# A nanobody against a thioredoxin domain-containing protein

The target was a thioredoxin domain-containing protein from the Terrabacteria group, possibly a single domain of a longer chain. The site combined a loop near its N-terminus with a later loop and adjoining helix, a surface rich in lysines and aromatic rings. The binder was a nanobody of 112 residues.

Target sequence: MTEYPKKDFTTGRSIVLLYGGYQNNCNITLSMLYDIEKRHSNINFIKVNTSKYYKVKEKYQIHILPTILYFRDGNLIDKLKGPFNYHQIEQMIQRS

Starting nanobody: EVQLVESGGGLVQAGGSLRLSCVASGIDLSDESLAWYRQPPGNERDWVATIEGTTTDYADSVKGRFTVSRDNAKNTLYLQMNSLEPEDTATYYCWDVDEIIWGQGTLVTVSS

In silico complex, binder last:
Amino acid sequence: MTEYPKKDFTTGRSIVLLYGGYQNNCNITLSMLYDIEKRHSNINFIKVNTSKYYKVKEKYQIHILPTILYFRDGNLIDKLKGPFNYHQIEQMIQRS
Amino acid sequence: EVQLVESGGGLVQAGGSLRLSCVASGIDLSDESLAWYRQPPGNERDWVATIEGTTTDYADSVKGRFTVSRDNAKNTLYLQMNSLEPEDTATYYCWDVDEIIWGQGTLVTVSS
């Protein structure tokens, strides 16, 4: 996964993990997303440190971390609030 | 309304220099995290440089050749591009990282 802003999420399909603080960076969540990334080479997987880029939470009205945002061509099309499982993330990808 | 407007692109010979400008309206850039991206013809958009306060960071392909800076009095972000190569040919975009807004882009063409 790429750390924002070294990859933008305004083109193509992007899965964006919003995280912040140590408690919100569950190793299980990161491991799961790394595994899913390997199966979806046509999707950009991006992580955003919201302790640093806190306005990103405000822009998308995110109150719970971690949260996954799913973008298509710069449009937010789905959100998943943590905790997650593989099925929920894969289902989100397949539905769009 | 917030707008970012890039300018300063054009045709330049390899080894040449250009300075790109990005003028903001509707927002004060002095407190913002800002970036330059570029999109080569037929390719994906790539990150070029970031400026946060006085801290700068660069893509490896441009380190030592490009310099990002800002002039808060003019509300303007700059990208100084030196030792240009044909591989630097792209549309260059100014980006507010915090607000997630970008400009229309300015085309840079580097000929051999």
């Amino acid at each position: 996964m790429t750390e924002y802003p070294k990859k933008d999420f305004t083109t193509g399909r992007s899965i964006v993990l919003l995280y912040g603080g140590y408690q919100n960076n569950c190793n299980i969540t990161l491991s799961m997303l790394y595994d899913i990334e390997k199966r979806h080479s046509n999707i950009n997987f991006i992580k955003v440190n919201t302790s640093k880029y806190y306005k990103v939470k405000e822009k998308y009205q995110i109150h719970i971390l971690p949260t996954i945002l799913y973008f298509r061509d710069g449009n937010l099309i789905d959100k998943l609030k943590g905790p997650f499982n593989y099925h929920q993330i894969e289902q989100m990808i397949q539905r769009s | 309304e917030v707008q970012l407007v890039e300018s300063g692109g054009g045709l330049v010979q390899a080894g040449g220099s250009l300075r790109l400008s990005c003028v903001a309206s509707g927002i004060d850039l002095s407190d913002e995290s800002l970036a330059w991206y570029r999109q080569p013809p037929g390719n994906e958009r790539d990150w070029v440089a970031t400026i946060e306060g006085t801290t700068t960071d660069y893509a490896d392909s441009v380190k030592g050749r490009f310099t990002v800076s800002r002039d808060n009095a003019k509300n303007t972000l700059y990208l100084q591009m030196n030792s240009l190569e044909p591989e630097d040919t792209a549309t260059y975009y100014c980006w507010d990282v915090d607000e997630i807004i970008w400009g229309q882009g300015t085309l840079v063409t580097v000929s051999s």

All structures and outcomes here were computed, and no affinity was measured. Residues are numbered sequentially along each chain, without an antibody numbering scheme.

In the starting model, the nanobody's third complementarity-determining region (CDR3) placed Val97 against target Tyr4, Pro5 and Tyr53, and Ile100 against target Phe9, Val56, Lys59 and Tyr60. Framework residues lined the target's N-terminal loop, and several acidic side chains paired with target lysines. Each variant was made from the running best and compared with it. All mutations were in the nanobody.

## Valine 97 to leucine

Changing valine 97 to leucine in CDR3 gave a predicted gain in binding. Like valine, leucine packed against target Tyr4, Pro5 and Tyr53 and made a backbone hydrogen bond to Tyr4. With the partners unchanged, the longer side chain may simply have filled the space among these rings better. This variant became the running best.

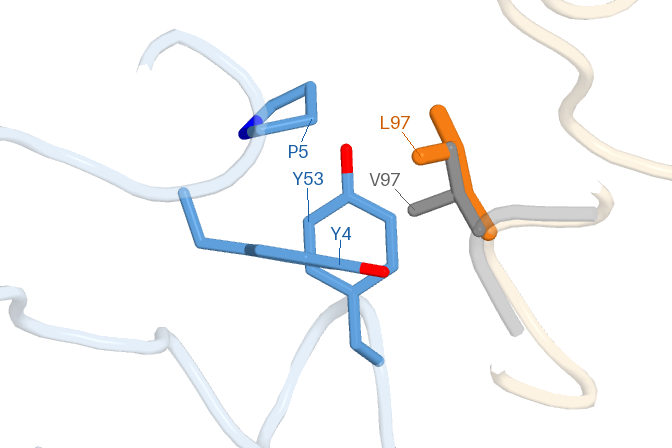
Valine 97 to leucine, with the old side chain in gray, the new in orange, and target Tyr4, Pro5 and Tyr53 in blue. Only one of the repeated predictions is pictured each time, with dashes for its possible hydrogen bonds; the text goes by what most predictions agree on, which may be fewer bonds.

## Aspartate 98 to alanine

The modelled interaction got weaker when CDR3 aspartate 98 was changed to alanine. Aspartate had only grazed target Lys52, Tyr53 and Lys55, and alanine grazed Lys55 and Val56. A negative charge near lysines can help without a salt bridge, which might explain the loss. Asp98 stayed.

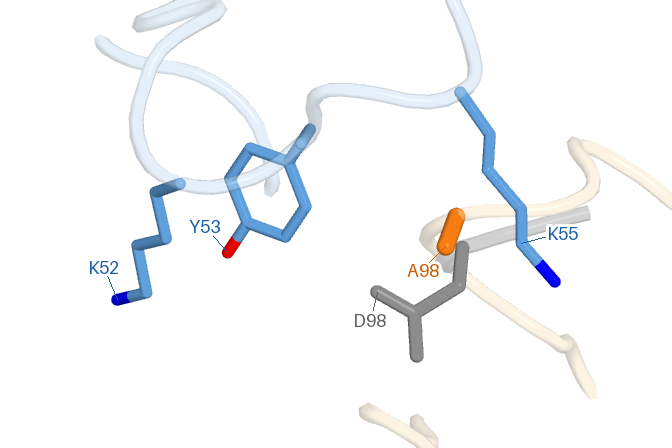
Aspartate 98 to alanine, beside target Lys52, Tyr53 and Lys55.

## Glutamate 99 to leucine

Mutating glutamate 99 to leucine, also in CDR3, left predicted binding about the same. The salt bridge to target Lys55 gave way to a backbone hydrogen bond with Lys59, and the nanobody's Ile100 picked up target Tyr60. Either the bridge was worth little or the new contacts offset it. The mutation was not kept.

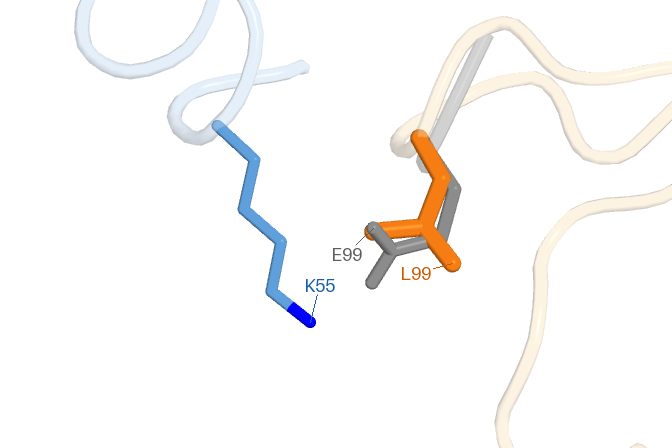
Glutamate 99 to leucine, with target Lys55.

## Glutamate 52 to tyrosine

In CDR2, glutamate 52 to tyrosine was predicted to weaken binding. Glutamate had formed a salt bridge with target Lys52 and a hydrogen bond with Tyr53, whereas tyrosine merely rested against Lys52. New packing elsewhere, on target Pro5, Tyr53 and Lys55, apparently did not make up for trading polar contacts for a bulky ring. The variant was set aside.

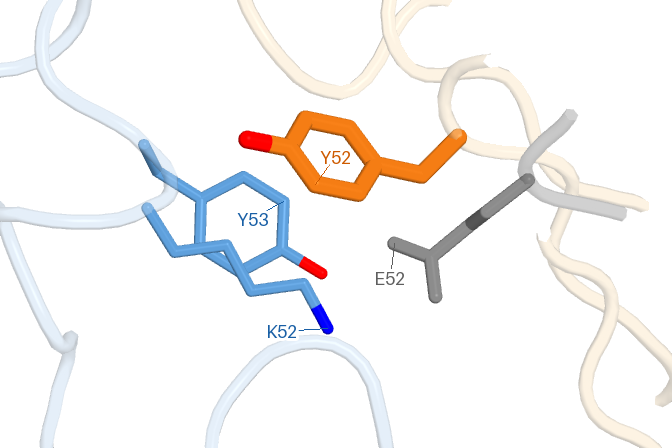
Glutamate 52 to tyrosine, near target Lys52 and Tyr53.

## Leucine 97 to tyrosine

Leucine 97 to tyrosine produced a large predicted loss. Leucine had nestled among target Tyr4, Pro5 and Tyr53, but with tyrosine the nanobody could not be placed reliably. The ring was plausibly too large for that space, and Leu97 remained.

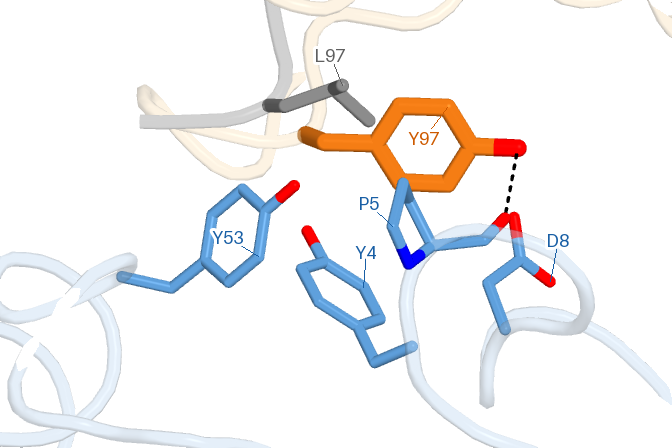
Leucine 97 to tyrosine, with target Tyr4, Pro5, Asp8 and Tyr53.

## Leucine 97 and aspartate 98 to phenylalanine

With leucine 97 and aspartate 98 both changed to phenylalanine, the modelled interaction got much weaker. The nanobody shifted on the target. Phe97 lost leucine's backbone hydrogen bond and packed on target Tyr4, Phe9 and Val56, while Phe98 lay against Lys55, Val56 and Lys59.

Salt bridges to target Lys7 and Lys52 disappeared, as did a hydrogen bond to Thr10, although the nanobody's Asp31 now paired with Lys55. The rings seemed to find room only by displacing the rest of the interface. Neither was retained.

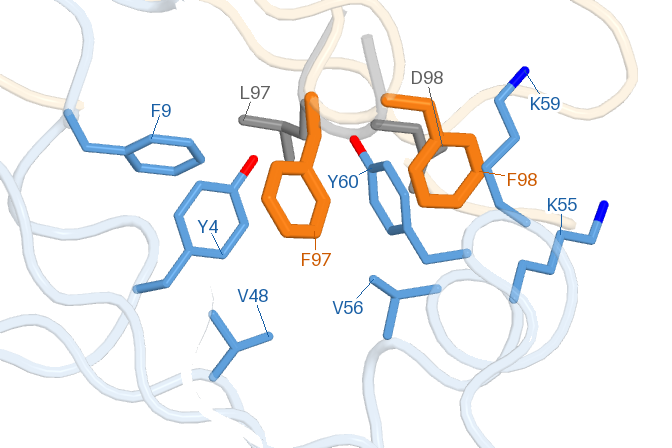
Leucine 97 and aspartate 98 to phenylalanine, with the old binder laid onto the new pose, near target Tyr4, Phe9, Lys55, Val56 and Lys59.

## Isoleucine 100 to tyrosine

The CDR3 mutation isoleucine 100 to tyrosine was predicted to weaken binding sharply. Tyrosine kept isoleucine's contacts with target Phe9, Val56 and Lys59 and also reached Tyr4. However, the nanobody's Asp57 lost its salt bridge to target Lys6, and its Trp95 left Asp8. Despite some new packing elsewhere, the larger, more polar side chain probably fitted this patch poorly. Ile100 stayed.

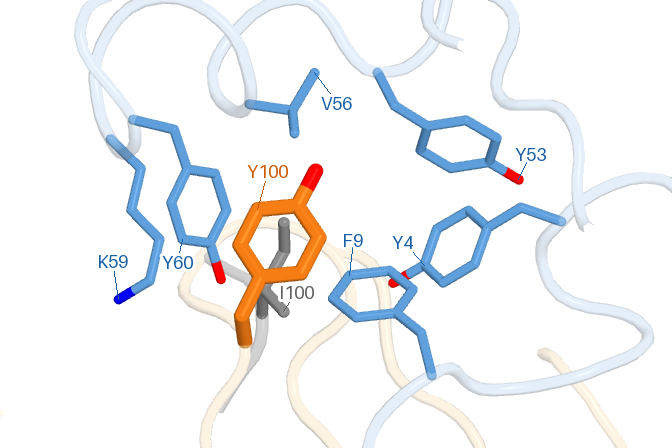
Isoleucine 100 to tyrosine, among target Tyr4, Phe9, Val56 and Lys59.

## Aspartate 98 to tyrosine and isoleucine 100 to leucine

Combining aspartate 98 to tyrosine with isoleucine 100 to leucine gave a large predicted loss. Tyr98 packed on target Tyr53 and Lys55, which aspartate had only brushed, and Leu100 added Tyr60 to isoleucine's partners. The contacts did not explain the result, and this variant alone could not apportion it between the mutations. Both were dropped.

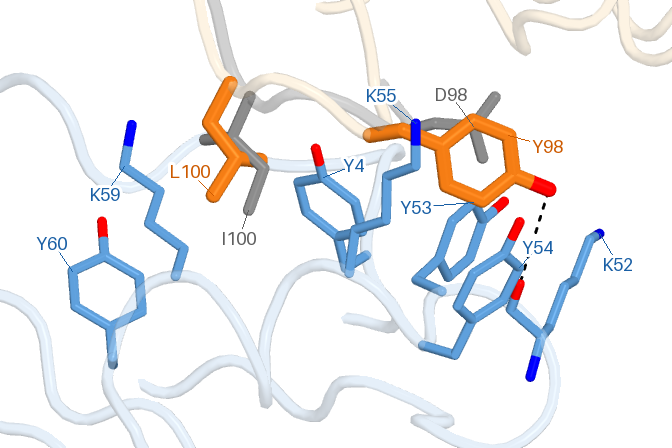
Aspartate 98 to tyrosine and isoleucine 100 to leucine, with target Tyr53, Lys55, Lys59 and Tyr60.

## Threonine 50 to valine and leucine 97 to phenylalanine

Threonine 50 to valine in CDR2, together with leucine 97 to phenylalanine, made the modelled interaction far weaker. Thr50 had been at the fringe of target Pro5, while Leu97 had packed directly on it. The variant had no dependable binding pose from which to read new contacts, and the running best was unchanged.

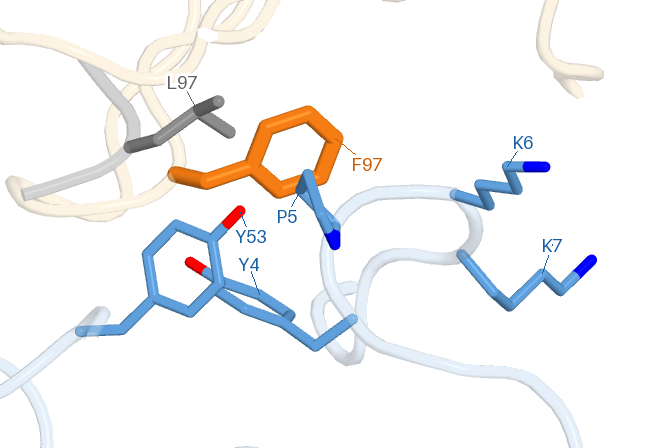
Leucine 97 to phenylalanine in the double variant, near target Tyr4, Pro5 and Tyr53.

## Glutamate 52 to tryptophan

A predicted loss followed the mutation of glutamate 52 to tryptophan. Like tyrosine, it lay against target Lys52 and gave up both the salt bridge and the hydrogen bond to Tyr53. The agreement suggested that a large aromatic side chain was a poor partner for this polar spot. The mutation was discarded.

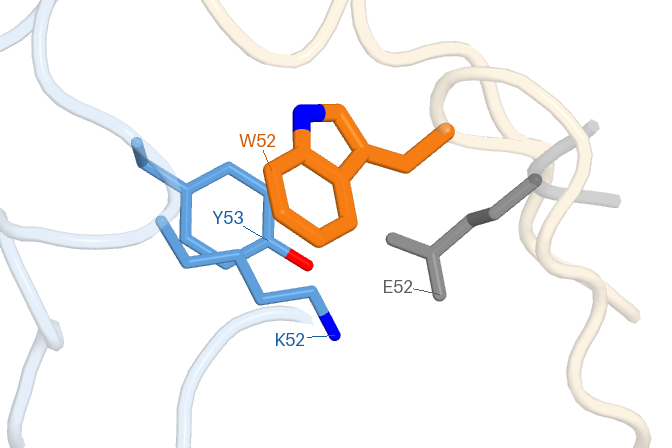
Glutamate 52 to tryptophan, beside target Lys52 and Tyr53.

## Glutamate 32 to isoleucine

In CDR1, glutamate 32 to isoleucine made little difference to predicted binding. Glutamate was only marginally in touch with target Lys55 in the running best, and isoleucine found no consistent partner. Framework Tyr37 gained packing on target Pro5, to no evident benefit. Position 32 appeared peripheral, and glutamate was retained.

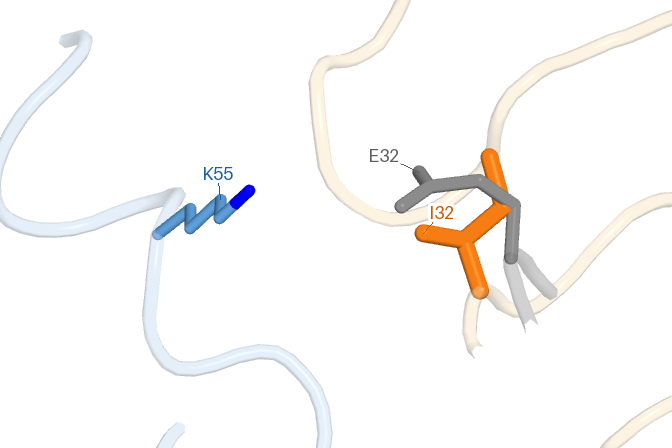
Glutamate 32 to isoleucine, with target Lys55.

## Leucine 97 to phenylalanine

On its own, leucine 97 to phenylalanine was predicted to weaken binding greatly. Leucine's seat among target Tyr4, Pro5 and Tyr53 was replaced by no trustworthy pose. This mutation could therefore have accounted for the losses in both double variants that contained it, leaving the effects of Val50 and Phe98 unresolved. Leu97 stayed.

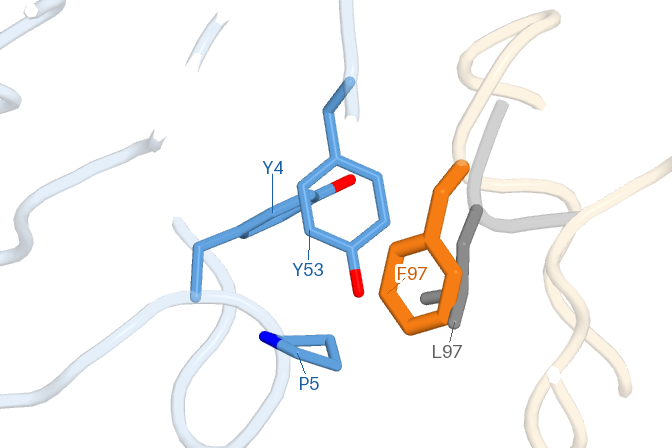
Leucine 97 to phenylalanine, with target Tyr4, Pro5 and Tyr53.

## Tryptophan 95 to histidine

The modelled interaction held roughly steady when CDR3 tryptophan 95 became histidine. Histidine preserved a hydrogen bond to target Tyr4 but gave up packing on Asp8 and Thr10. Framework Trp102 took up contact with target Asp8, while Arg45 lost its hydrogen bond to Thr10. The full bulk of tryptophan seemed dispensable, but histidine was not carried forward.

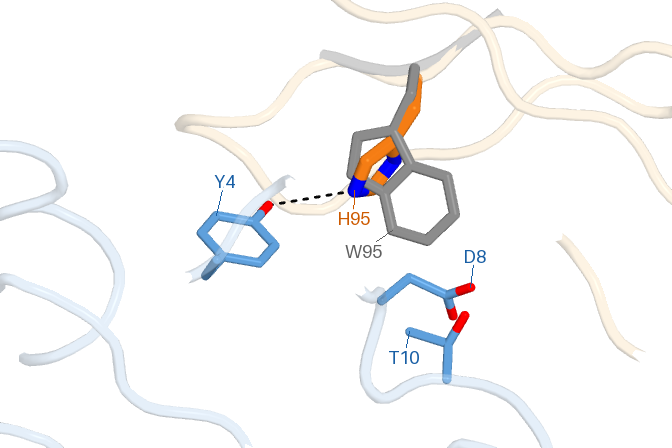
Tryptophan 95 to histidine, near target Tyr4, Asp8 and Thr10.

## Serine 33 to asparagine and glutamate 52 to serine

Serine 33 to asparagine in CDR1, paired with glutamate 52 to serine, was predicted to strengthen binding. Asn33 packed on target Tyr53, which serine had scarcely reached. Ser52 replaced glutamate's salt bridge and its bond to Tyr53 with a hydrogen bond to target Lys52. The nanobody's Asp98 and Ile100 also gained packing on target Lys55 and Tyr60, respectively.

Neither mutation was tested alone, so the credit belonged to the pair. Position 52 evidently did not need a charge in this setting, and serine, unlike the aromatic replacements, still made a polar contact. The variant became the running best.

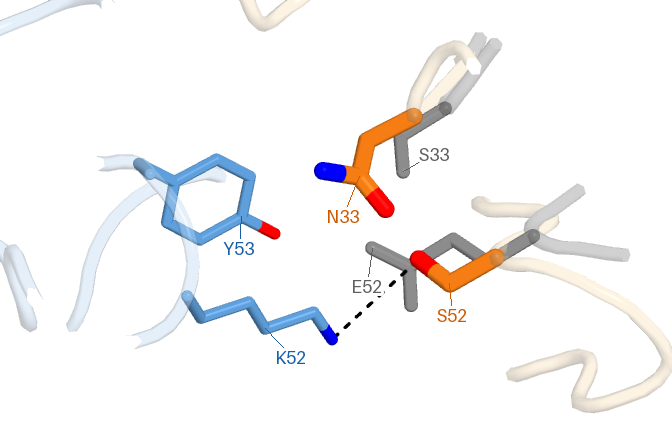
Serine 33 to asparagine and glutamate 52 to serine, beside target Lys52 and Tyr53.

## Glutamate 99 to glutamine

Glutamate 99 to glutamine brought no clear predicted gain or loss. The salt bridge to target Lys55 vanished, leaving only glancing contact with Lys55 and Lys59. Together with the leucine variant, this suggested that the bridge contributed little, as is common for ion pairs exposed to water. Glu99 stayed.

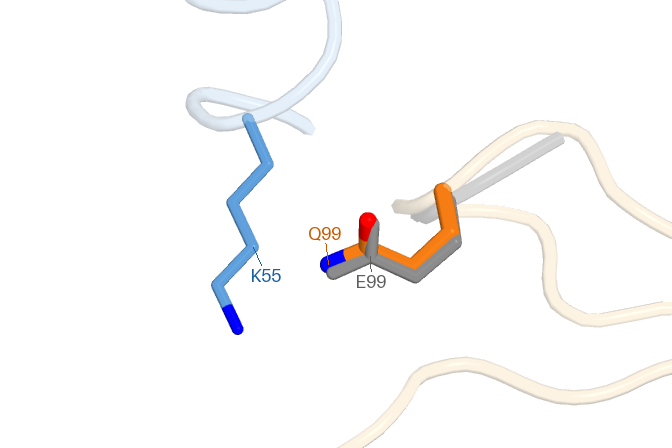
Glutamate 99 to glutamine, with target Lys55.

## Isoleucine 100 to leucine

The modelled interaction got weaker with isoleucine 100 to leucine alone. Leucine still touched target Phe9, Lys59 and Tyr60 but no longer Val56, and the nanobody's Asp98 came away from target Lys55. Because these side chains are isomers, shape was the likely cause, with isoleucine's branch near the backbone fitting better. The mutation was not adopted.

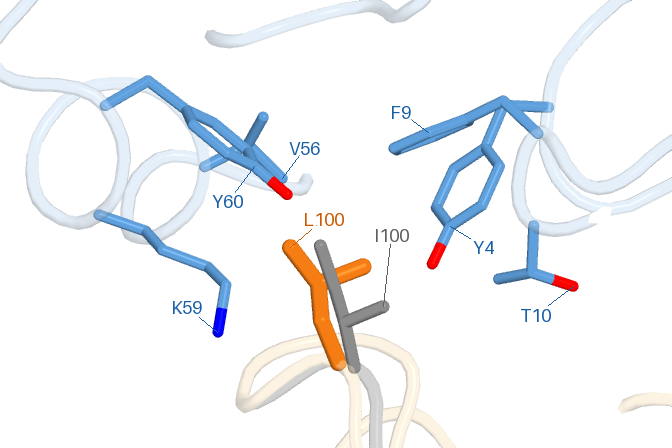
Isoleucine 100 to leucine, among target Phe9, Val56, Lys59 and Tyr60.

## Leucine 97 to valine

Reverting leucine 97 to valine caused a large predicted loss. Valine kept the same contacts with target Tyr4, Pro5 and Tyr53, but the surroundings rearranged. The nanobody's Arg45 lost its salt bridge to target Asp8, its Ser52 lost the hydrogen bond to Lys52, and its Trp95 moved from Asp8 to Tyr4. The shorter side chain may have seated the nanobody differently. Leucine was kept.

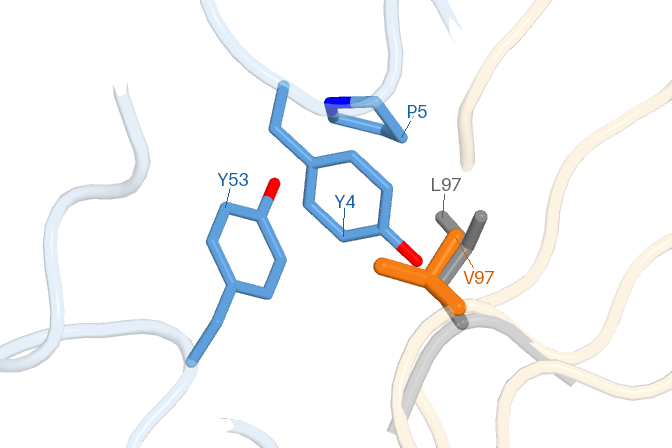
Leucine 97 to valine, with target Tyr4, Pro5 and Tyr53.

## Leucine 97 to isoleucine

Leucine 97 to isoleucine made the modelled interaction much weaker. Its direct partners were unchanged, yet the nanobody's Arg45 released target Asp8 and Thr10, and its Ser52 released Lys52, while Trp95 gained contact with target Tyr4. Isoleucine matches leucine in size but, like valine, branches next to the backbone, so this position appeared to select for shape as well. Leu97 remained.

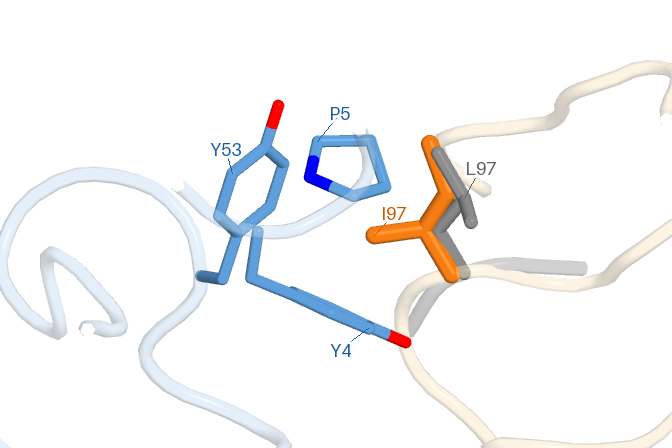
Leucine 97 to isoleucine, beside target Tyr4, Pro5 and Tyr53.

## Tryptophan 95 to phenylalanine

Changing tryptophan 95 to phenylalanine gave a predicted gain. Phenylalanine kept the packing on target Thr10 but left Asp8, and framework Trp102 packed on Asp8 and hydrogen-bonded to Thr10. The gain came despite the nanobody's Arg45 losing its bonds to both residues and its Ile100 losing target Val56.

A smaller ring may have let Trp102 settle in. Histidine had also brought Trp102 to Asp8 without benefit, in an earlier background, so phenylalanine's retained nonpolar packing may have mattered too. The mutation was kept.

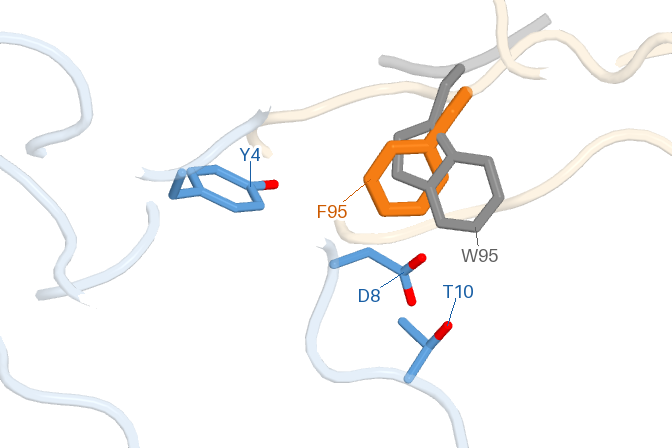
Tryptophan 95 to phenylalanine, near target Tyr4, Asp8 and Thr10.

## The final design

That last variant was the best overall, carrying serine 33 to asparagine, glutamate 52 to serine, tryptophan 95 to phenylalanine and valine 97 to leucine. It was predicted to bind far more strongly than the starting nanobody, and its interface was modelled with confidence.

Final nanobody: EVQLVESGGGLVQAGGSLRLSCVASGIDLSDENLAWYRQPPGNERDWVATISGTTTDYADSVKGRFTVSRDNAKNTLYLQMNSLEPEDTATYYCFDLDEIIWGQGTLVTVSS

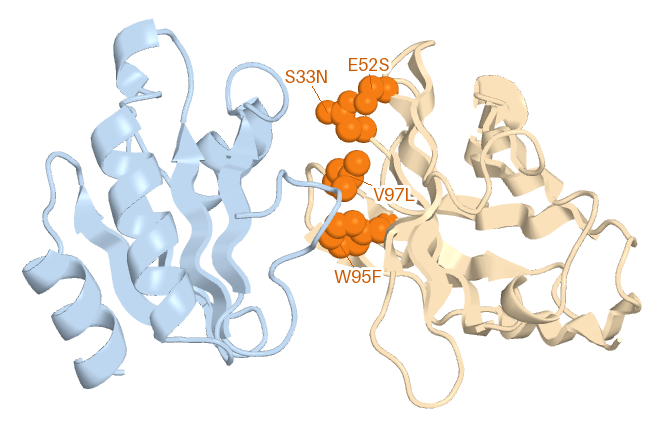
The final complex, with the target in pale blue, the nanobody in pale orange, and side chains that differ from the start as orange spheres.

## What the predictions favor at this site

The predictions favored closely fitted aliphatic side chains at two CDR3 positions. Position 97, against target Tyr4, Pro5 and Tyr53, preferred leucine over valine, isoleucine and aromatic rings. Position 100, against target Phe9 and Lys59, preferred isoleucine over leucine or tyrosine.

Along the target's N-terminal loop, the favored arrangement put Phe95 on Thr10, with framework Trp102 on Asp8 and Thr10. The nanobody's Tyr37, Glu44 and Trp47 also contacted this loop but were never varied. Near target Lys52, Tyr53 and Lys55, the models favored modest polar side chains: Asn33 and Ser52 as a pair, and Asp98 rather than alanine. Charges at nanobody positions 32 and 99 appeared optional.

The main things to avoid, according to the predictions, were aromatic rings at positions 52, 97 and 100, and exchanges between leucine and isoleucine at 97 and 100. Additional contacts often accompanied weaker modelled binding, and precise fit appeared to matter more.